Fitting a nanobody to NifZ, residue by residue

The target is the nitrogen fixation protein NifZ from Vibrio, and the binder is a nanobody (VHH).

Target sequence: MEHIVKLSKAFLIENIPDGRFRSFDGNVPEVGDVIALDQGFTFDDGKPGCLVYALGLNGQYRYEALVYETEIGDELGVK

Starting nanobody: QVQLQESGGGLVQAGGSLRLSCAASGNTFNIISVGWYRQAPGKERELVASIVGRLRIDYADSVKGRFTISRDNAKNTVYLQMNSLKPEDTAVYYCAASNIASPDSFTFYERNVDYWGQGTQVTVSS

In silico complex, binder last:
């Protein structure tokens, strides 16, 4: 019974529309947020996507989002 | 490829409970959506409950408050706890999974289902 920690990190570099995230406590995705990468999938337009999380200081979920790979980068402003 | 195997169906009296299980095997790495559909005789198949991503859970209005979907990622298994069962819940229940999601919403659309189980019968007698 172990907690699994997602180690991959990235930044949001694009806005995420309302239909592609679930907010907790009013938190919404913003460009520049540090996010954890969970898993890949495919959007139904054929483009690659990733499930991502934003966590607060106490490890609580701020939001969960489905993002295109082009909406994230490993440096702010760079894909 | 992914194989889905349902279990836990059967005959139960109205007011009773059943717990369905759906064990997934194979390459489950990219499964983004899981859920339960049901089809009663003479009716169209309908979504009963779904999980999209890790946290978005949705239910059909007819089962809200009575059914609970959950999953155990360590076992690659999805559950449907069905309480306060009614005769109109009688149907074949199908586990469904997908590695495809819509860009418009966290909705598990039937058109995006990649894998279906073979189904398990639930019969609720009055």
């Amino acid at each position: 019974m172990e907690h699994i920690v997602k180690l991959s990190k990235a930044f949001l570099i694009e806005n995420i529309p309302d239909g592609r995230f679930r907010s907790f406590d009013g938190n919404v995705p913003e460009v520049g947020d540090v996010i954890a990468l969970d898993q890949g999938f495919t959007f139904d337009d054929g483009k690659p996507g990733c499930l991502v999380y934003a966590l607060g200081l106490n490890g609580q979920y701020r939001y969960e989002a489905l993002v295109y790979e082009t909406e994230i980068g490993d440096e702010l402003g760079v894909k | 490829q992914v194989q889905l195997q349902e279990s836990g169906g059967g005959l139960v009296q109205a007011g009773g409970s059943l717990r369905l299980s759906c064990a997934a095997s194979g390459n489950t790495f990219n499964i983004i959506s899981v859920g339960w559909y049901r089809q009663a005789p003479g009716k169209e198949r309908e979504l009963v409950a779904s999980i999209v991503g890790r946290l978005r859970i949705d239910y059909a209005d007819s089962v809200k408050g009575r059914f609970t979907i959950s999953r155990d990622n360590a076992k690659n298994t999805v559950y449907l706890q069905m309480n306060s069962l009614k005769p109109e819940d009688t149907a074949v229940y199908y586990c469904a999974a997908s590695n495809i999601a819509s860009p418009d919403s966290f909705t598990f659309y039937e058109r995006n289902v990649d894998y279906w189980g073979q189904g398990t019968q639930v019969t609720v007698s009055s």

Every structure and every outcome below is computed, resting on how a structure prediction model scores each variant's interface; nothing here was measured.

Problem: The starting nanobody carries L55 in CDR2 and P103 in CDR3. What happens with L55F and P103S together?

Solution: The pair scores far above the start and becomes the parent. The start has no reliable predicted pose, so there are no old contacts to compare. In the new model, F55 lies against target residues F24, Y61 and E64, and its backbone hydrogen-bonds to R22 and E64. S103 sits against F43 and hydrogen-bonds to D44 through both backbone and side chain. Phenylalanine's broad ring and serine's hydroxyl plausibly both help, but the trial cannot divide the credit.

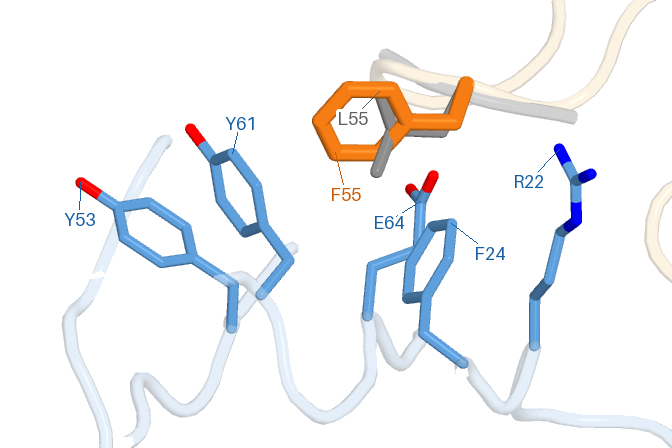
L55F in close-up, with the old side chain gray, the new one orange and target residues R22, F24, Y53, Y61 and E64 blue. Dashes in these pictures mark polar contacts in a single prediction; the text counts only contacts that most of the models share.

Problem: F29 in CDR1 lightly meets the target's Q39, and S102 in CDR3 grazes F43, D44 and L66. What do F29V and S102R do?

Solution: Predicted affinity is essentially unchanged, and the parent stays as it was. V29 still only brushes Q39, now with G40, while R102 keeps slight contact with F43 and D44 but leaves L66. Both residues probably sit too far out at the edge for their side chains to matter much.

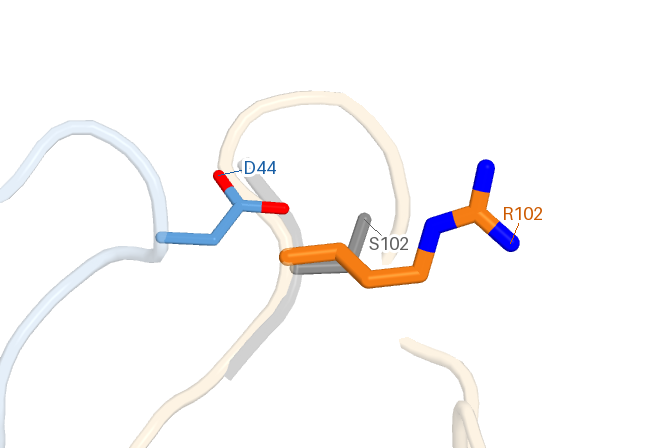
S102R in close-up, with target residue D44.

Problem: N99 and N112 both belong to CDR3. The backbone of N99 pairs with that of the target's T42, and N112 lightly touches D44. What follows from N99I with N112T?

Solution: The modelled interaction becomes far weaker, and the parent is kept. The variant has no dependable pose, so its contacts cannot be read. A backbone hydrogen bond does not directly need the asparagine side chain, so the old contacts do not explain the size of the loss, nor which substitution causes it.

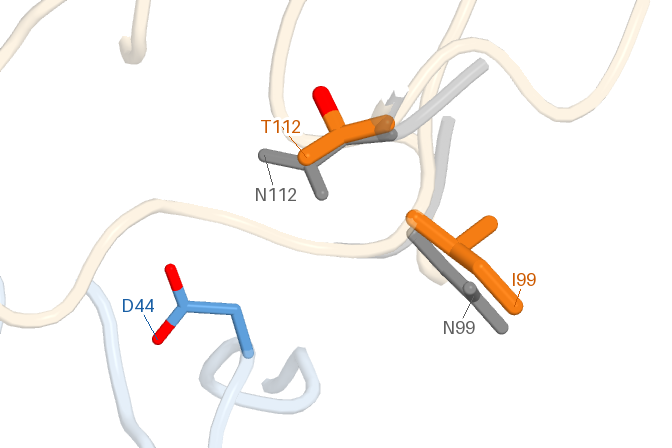
N99I and N112T in close-up, with target residue D44.

Problem: G53 in CDR2 skims the target's L51 and E64, while F106 in CDR3 nestles among R20, F21, E64, A65 and L66. What do G53T and F106K do?

Solution: There is a large predicted loss, so neither substitution is carried forward, and the model no longer places the binder reliably. Lysine gives up the aromatic ring and brings a positive charge near the target's R20, which may well hurt. G53T came along too, so its share is unknown.

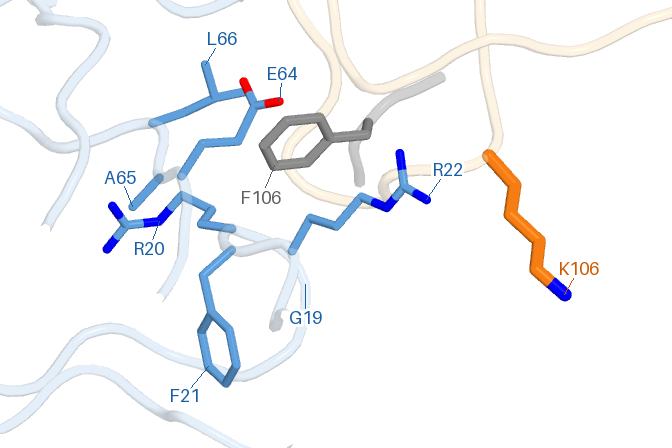
F106K in close-up, the variant laid onto the earlier design's pose, with target residues G19, R20, F21, R22, E64, A65 and L66.

Problem: What if G53 becomes arginine while I100, a CDR3 residue resting against the target's D44, becomes leucine: G53R and I100L?

Solution: The variant scores far below the parent, which remains in place. Again no trustworthy pose emerges. Leucine is close to isoleucine in size and greasiness, so the bulky, charged arginine replacing glycine looks the likelier culprit, but this pairing cannot confirm it.

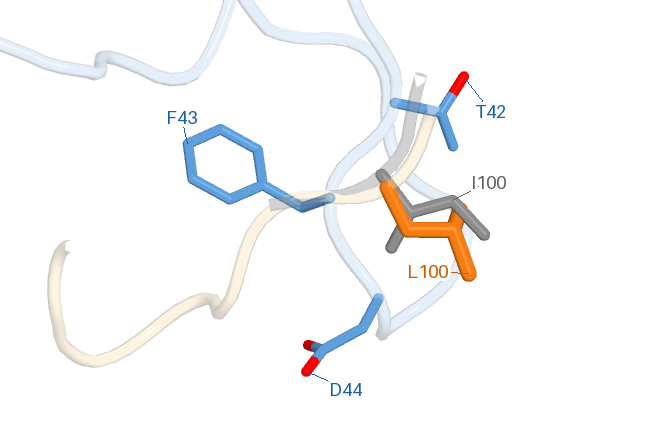
I100L in close-up, with target residues T42, F43 and D44.

Problem: N30 in CDR1 makes slight contact with the target's Q39, G40 and F41. Does N30G, made alone, matter?

Solution: Hardly: the score is about level with the parent's, and N30 is retained. G30 still grazes Q39 and G40 but not F41, and the neighbouring I32 loses its packing against L66. The asparagine side chain probably contributed little to begin with.

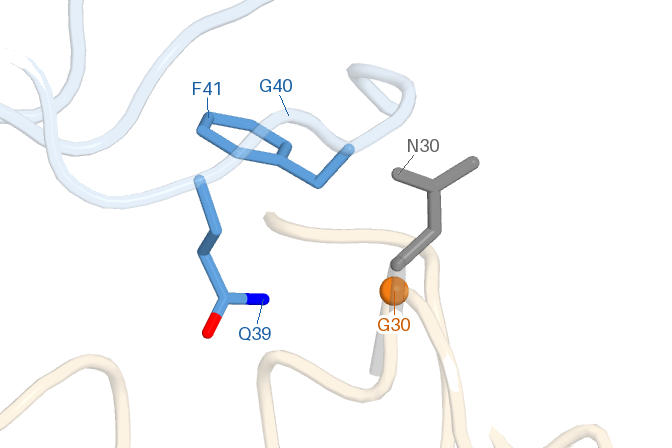
N30G in close-up, with target residues Q39, G40 and F41.

Problem: D104 in CDR3 just reaches the target's G19, and F29 lies near Q39. What is the effect of F29L with D104P?

Solution: The modelled interface deteriorates badly, the pose is lost, and the parent stands. Both old contacts were slight, so they do not account for so large a drop. Proline stiffens a backbone and may disturb the CDR3 loop, but that is only an inference, and F29L was changed at the same time.

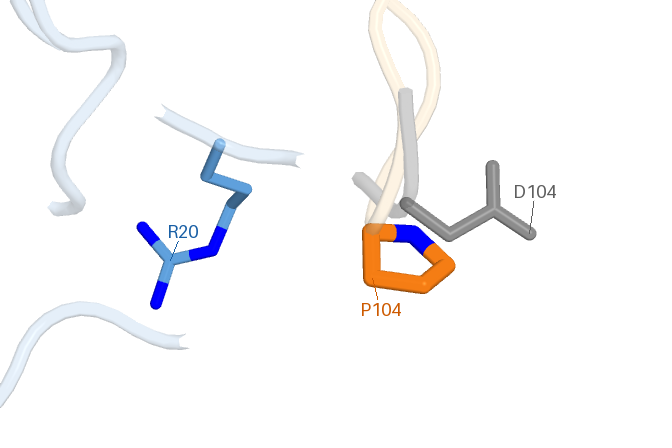
D104P in close-up, with target residue R20.

Problem: Neither T28 in CDR1 nor I57 in CDR2 has a steady contact with the target. What do T28I and I57P do?

Solution: The modelled interface improves, and both substitutions join the parent. I28 still touches nothing on the target, and P57 only brushes R22. The larger shift is at F55, which now packs against the target's L51, A65 and L66. In exchange, I31 and R54 lose backbone hydrogen bonds to Q39 and E64, and I32 leaves L66. Better burial of F55 may explain the gain, though not which substitution brought it about.

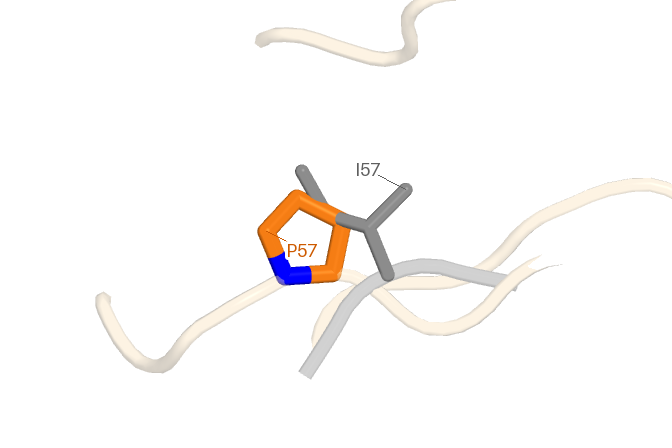
I57P in close-up; no target residue is close enough to be drawn.

Problem: What if positions 55 and 103 return to their starting residues, F55L and S103P, in this newer parent?

Solution: Predicted affinity falls steeply, and F55 and S103 stay. L55 still meets F24, Y61 and E64 but no longer L51, A65 or L66. P103 remains against F43 but loses both hydrogen bonds to D44; it has no hydroxyl to replace serine's. R56 of the binder also loses its salt bridge with the target's E64. The two reversals were made together, so their costs cannot be separated.

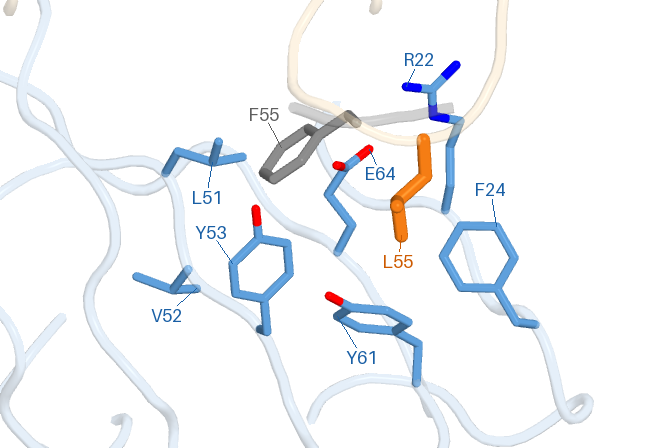
F55L in close-up, with target residues R22, F24, L51, V52, Y53, Y61 and E64.

Problem: F106 packs against the target's R20, F21, R22 and L66. Would histidine, another ring, serve in its place: F106H alone?

Solution: No; the variant scores far below the parent, which is unchanged. H106 only grazes G19, and elsewhere R56 loses its salt bridge with E64. Histidine is smaller and more polar than phenylalanine, so it probably fills this greasy spot poorly. With no other substitution present, the loss belongs to F106H.

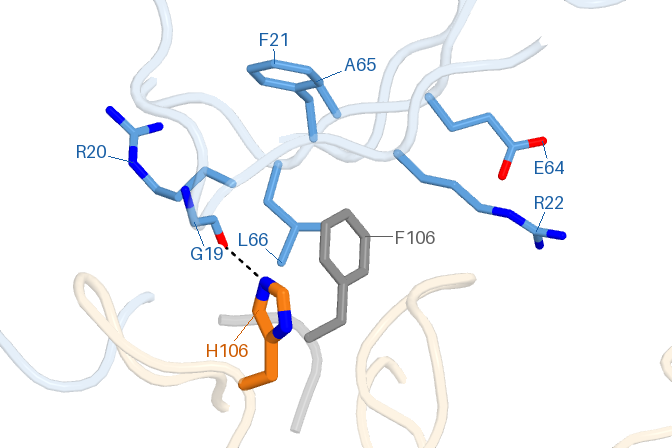
F106H in close-up, with target residues G19, R20, F21, R22, E64, A65 and L66.

Problem: I32 in CDR1 packs against the target's Q39, F41 and L51, and I100 against T42 and D44. What do I32E and I100Y do?

Solution: They bring a large predicted loss, and both isoleucines remain. No reliable pose survives. Glutamate would put a negative charge beside F41 and L51, a plausible reason for the fall, but I100Y could share the blame.

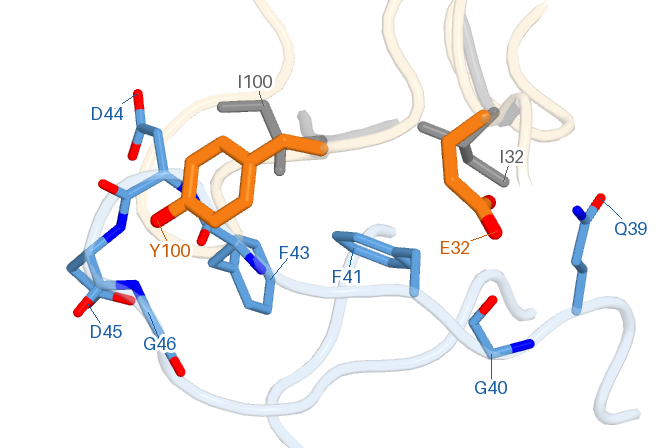
I32E and I100Y in close-up, the variant laid onto the earlier design's pose, with target residues Q39, G40, F41, F43, D44, D45 and G46.

Problem: N99 now has only light contact with the target's T42. Can a smaller polar residue stand in, as N99T alone?

Solution: Not without cost: the modelled interaction weakens, and N99 is kept. T99 itself touches both F41 and T42, so its own contacts do not explain the drop. The visible losses lie elsewhere, where F55 leaves L66 and N112 no longer hydrogen-bonds to D44.

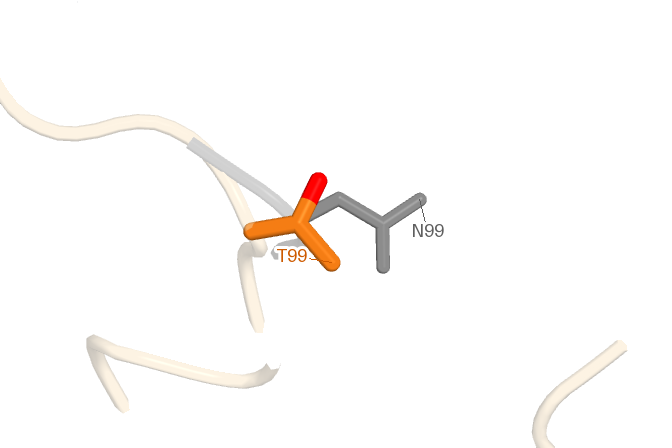
N99T in close-up; no target residue is close enough to be drawn.

Problem: V52 in CDR2 lightly touches the target's L51 and L66. What does the slightly longer V52I do by itself?

Solution: It scores above the parent and takes its place. I52 now packs firmly against L51, though the light touch on L66 goes. The extra carbon probably gives fuller greasy contact, and as a lone substitution V52I earns the predicted gain outright.

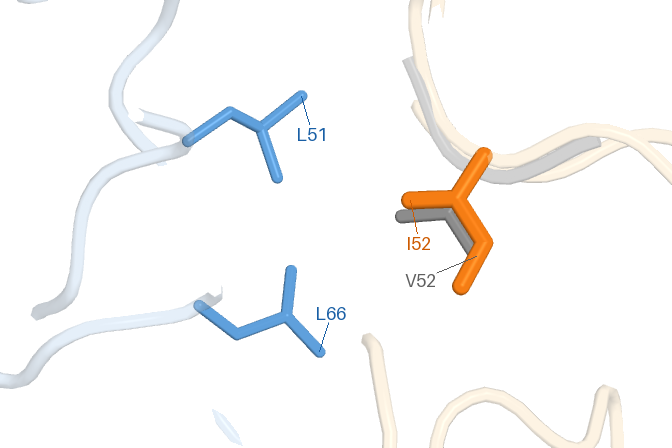
V52I in close-up, with target residues L51 and L66.

Problem: F29 now lies near the target's M1 and H3, and I31 near Q39. What comes of two tyrosines, F29Y and I31Y?

Solution: Predicted affinity decreases, and the parent holds. Yet Y29 gains a backbone hydrogen bond to Q39, Y31 still touches Q39, and N99 regains its backbone pairing with T42. Only I100's packing on T42 is lost, so the contacts do not really explain the result.

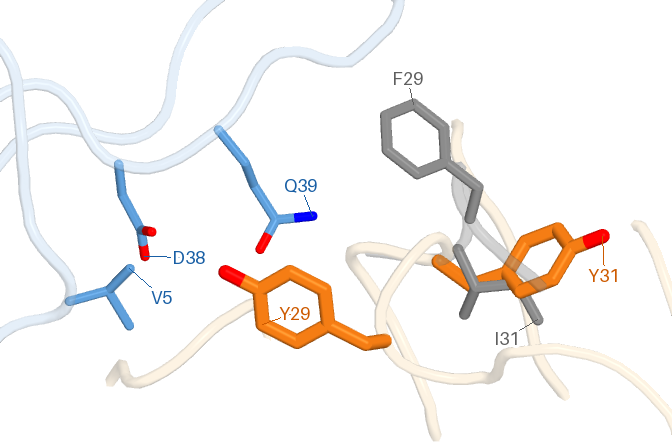
F29Y and I31Y in close-up, the old binder laid onto the new pose, with target residues V5, D38 and Q39.

Problem: I100 packs against the target's T42 and D44. What if it becomes a long, positively charged residue, I100R alone?

Solution: The score barely moves, and I100 stays in the parent. R100 touches T42 and D44 only lightly, while N112 now packs against D44. Attraction between arginine and the acidic D44 may offset the lost greasy contact.

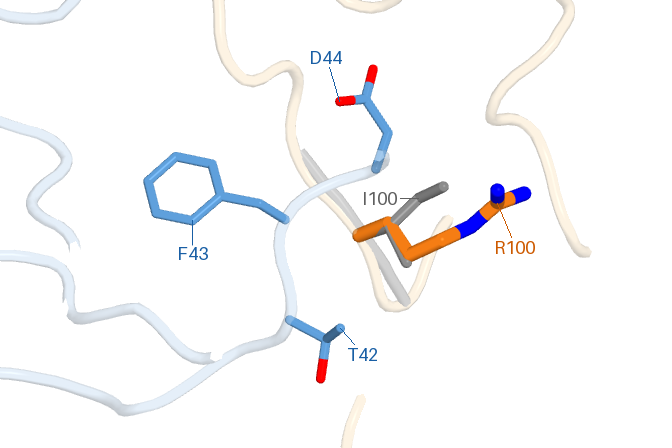
I100R in close-up, with target residues T42, F43 and D44.

Problem: S33 in CDR1 has no steady contact with the target. What does S33T do alongside I100V?

Solution: The modelled interface improves, and both substitutions are carried forward. T33 still makes no steady contact. V100 keeps T42 and D44 and adds F43, while I52 reaches L66 and N112 packs on D44. The more compact valine may fit better here, but S33T is not ruled out as a contributor.

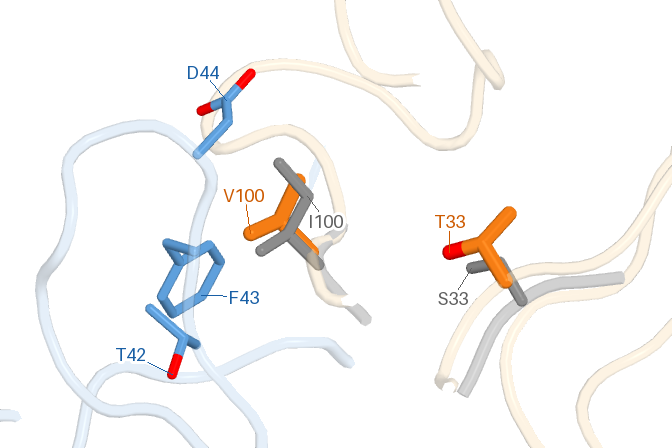
I100V and S33T in close-up, with target residues T42, F43 and D44.

This last parent is the best design overall, with a predicted interface far better than the start's. It carries S33T and I100V on top of L55F, P103S, T28I, I57P and V52I.

Final nanobody: QVQLQESGGGLVQAGGSLRLSCAASGNIFNIITVGWYRQAPGKERELVASIIGRFRPDYADSVKGRFTISRDNAKNTVYLQMNSLKPEDTAVYYCAASNVASSDSFTFYERNVDYWGQGTQVTVSS

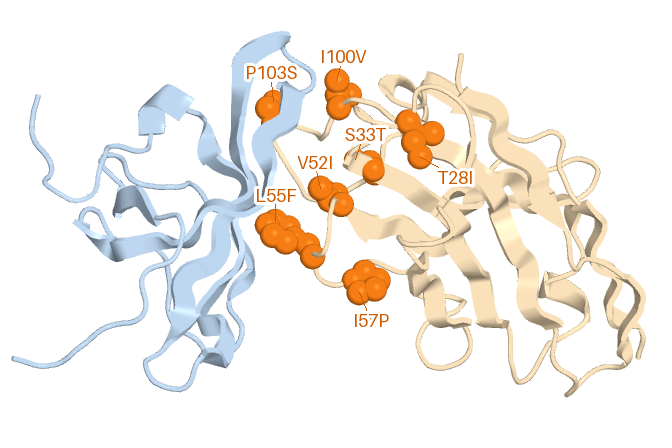
The whole final complex, target pale blue and binder pale orange, with the side chains that differ from the start as orange spheres.

What does this target want from a binder? The predictions favor greasy side chains against its mixed surface of F21, F41, L51, A65 and L66. F106 is the clearest case: histidine alone costs a great deal, and lysine fares badly in company. Position 52 favors isoleucine over valine, also shown alone. F55 and S103 are favored as a pair, the ring for packing and the serine for hydrogen bonds to D44. I32 appears to need a greasy residue, though glutamate was tried only alongside I100Y.

Charge has its place too. In the final model, the binder's R56 forms a salt bridge with the target's E64, and D58 forms one with R22; neither was varied, so keeping them is a sensible precaution. Position 100 tolerates arginine, and valine does well there in company with S33T.

N99 is best left alone, since threonine by itself weakens the prediction. Substitutions at G53 and proline at 104 are best avoided, though each was tested only in combination. The edge of CDR1 is more forgiving: N30G changes little, and F29V with S102R is neutral, but the tyrosine pair at 29 and 31 is not favored.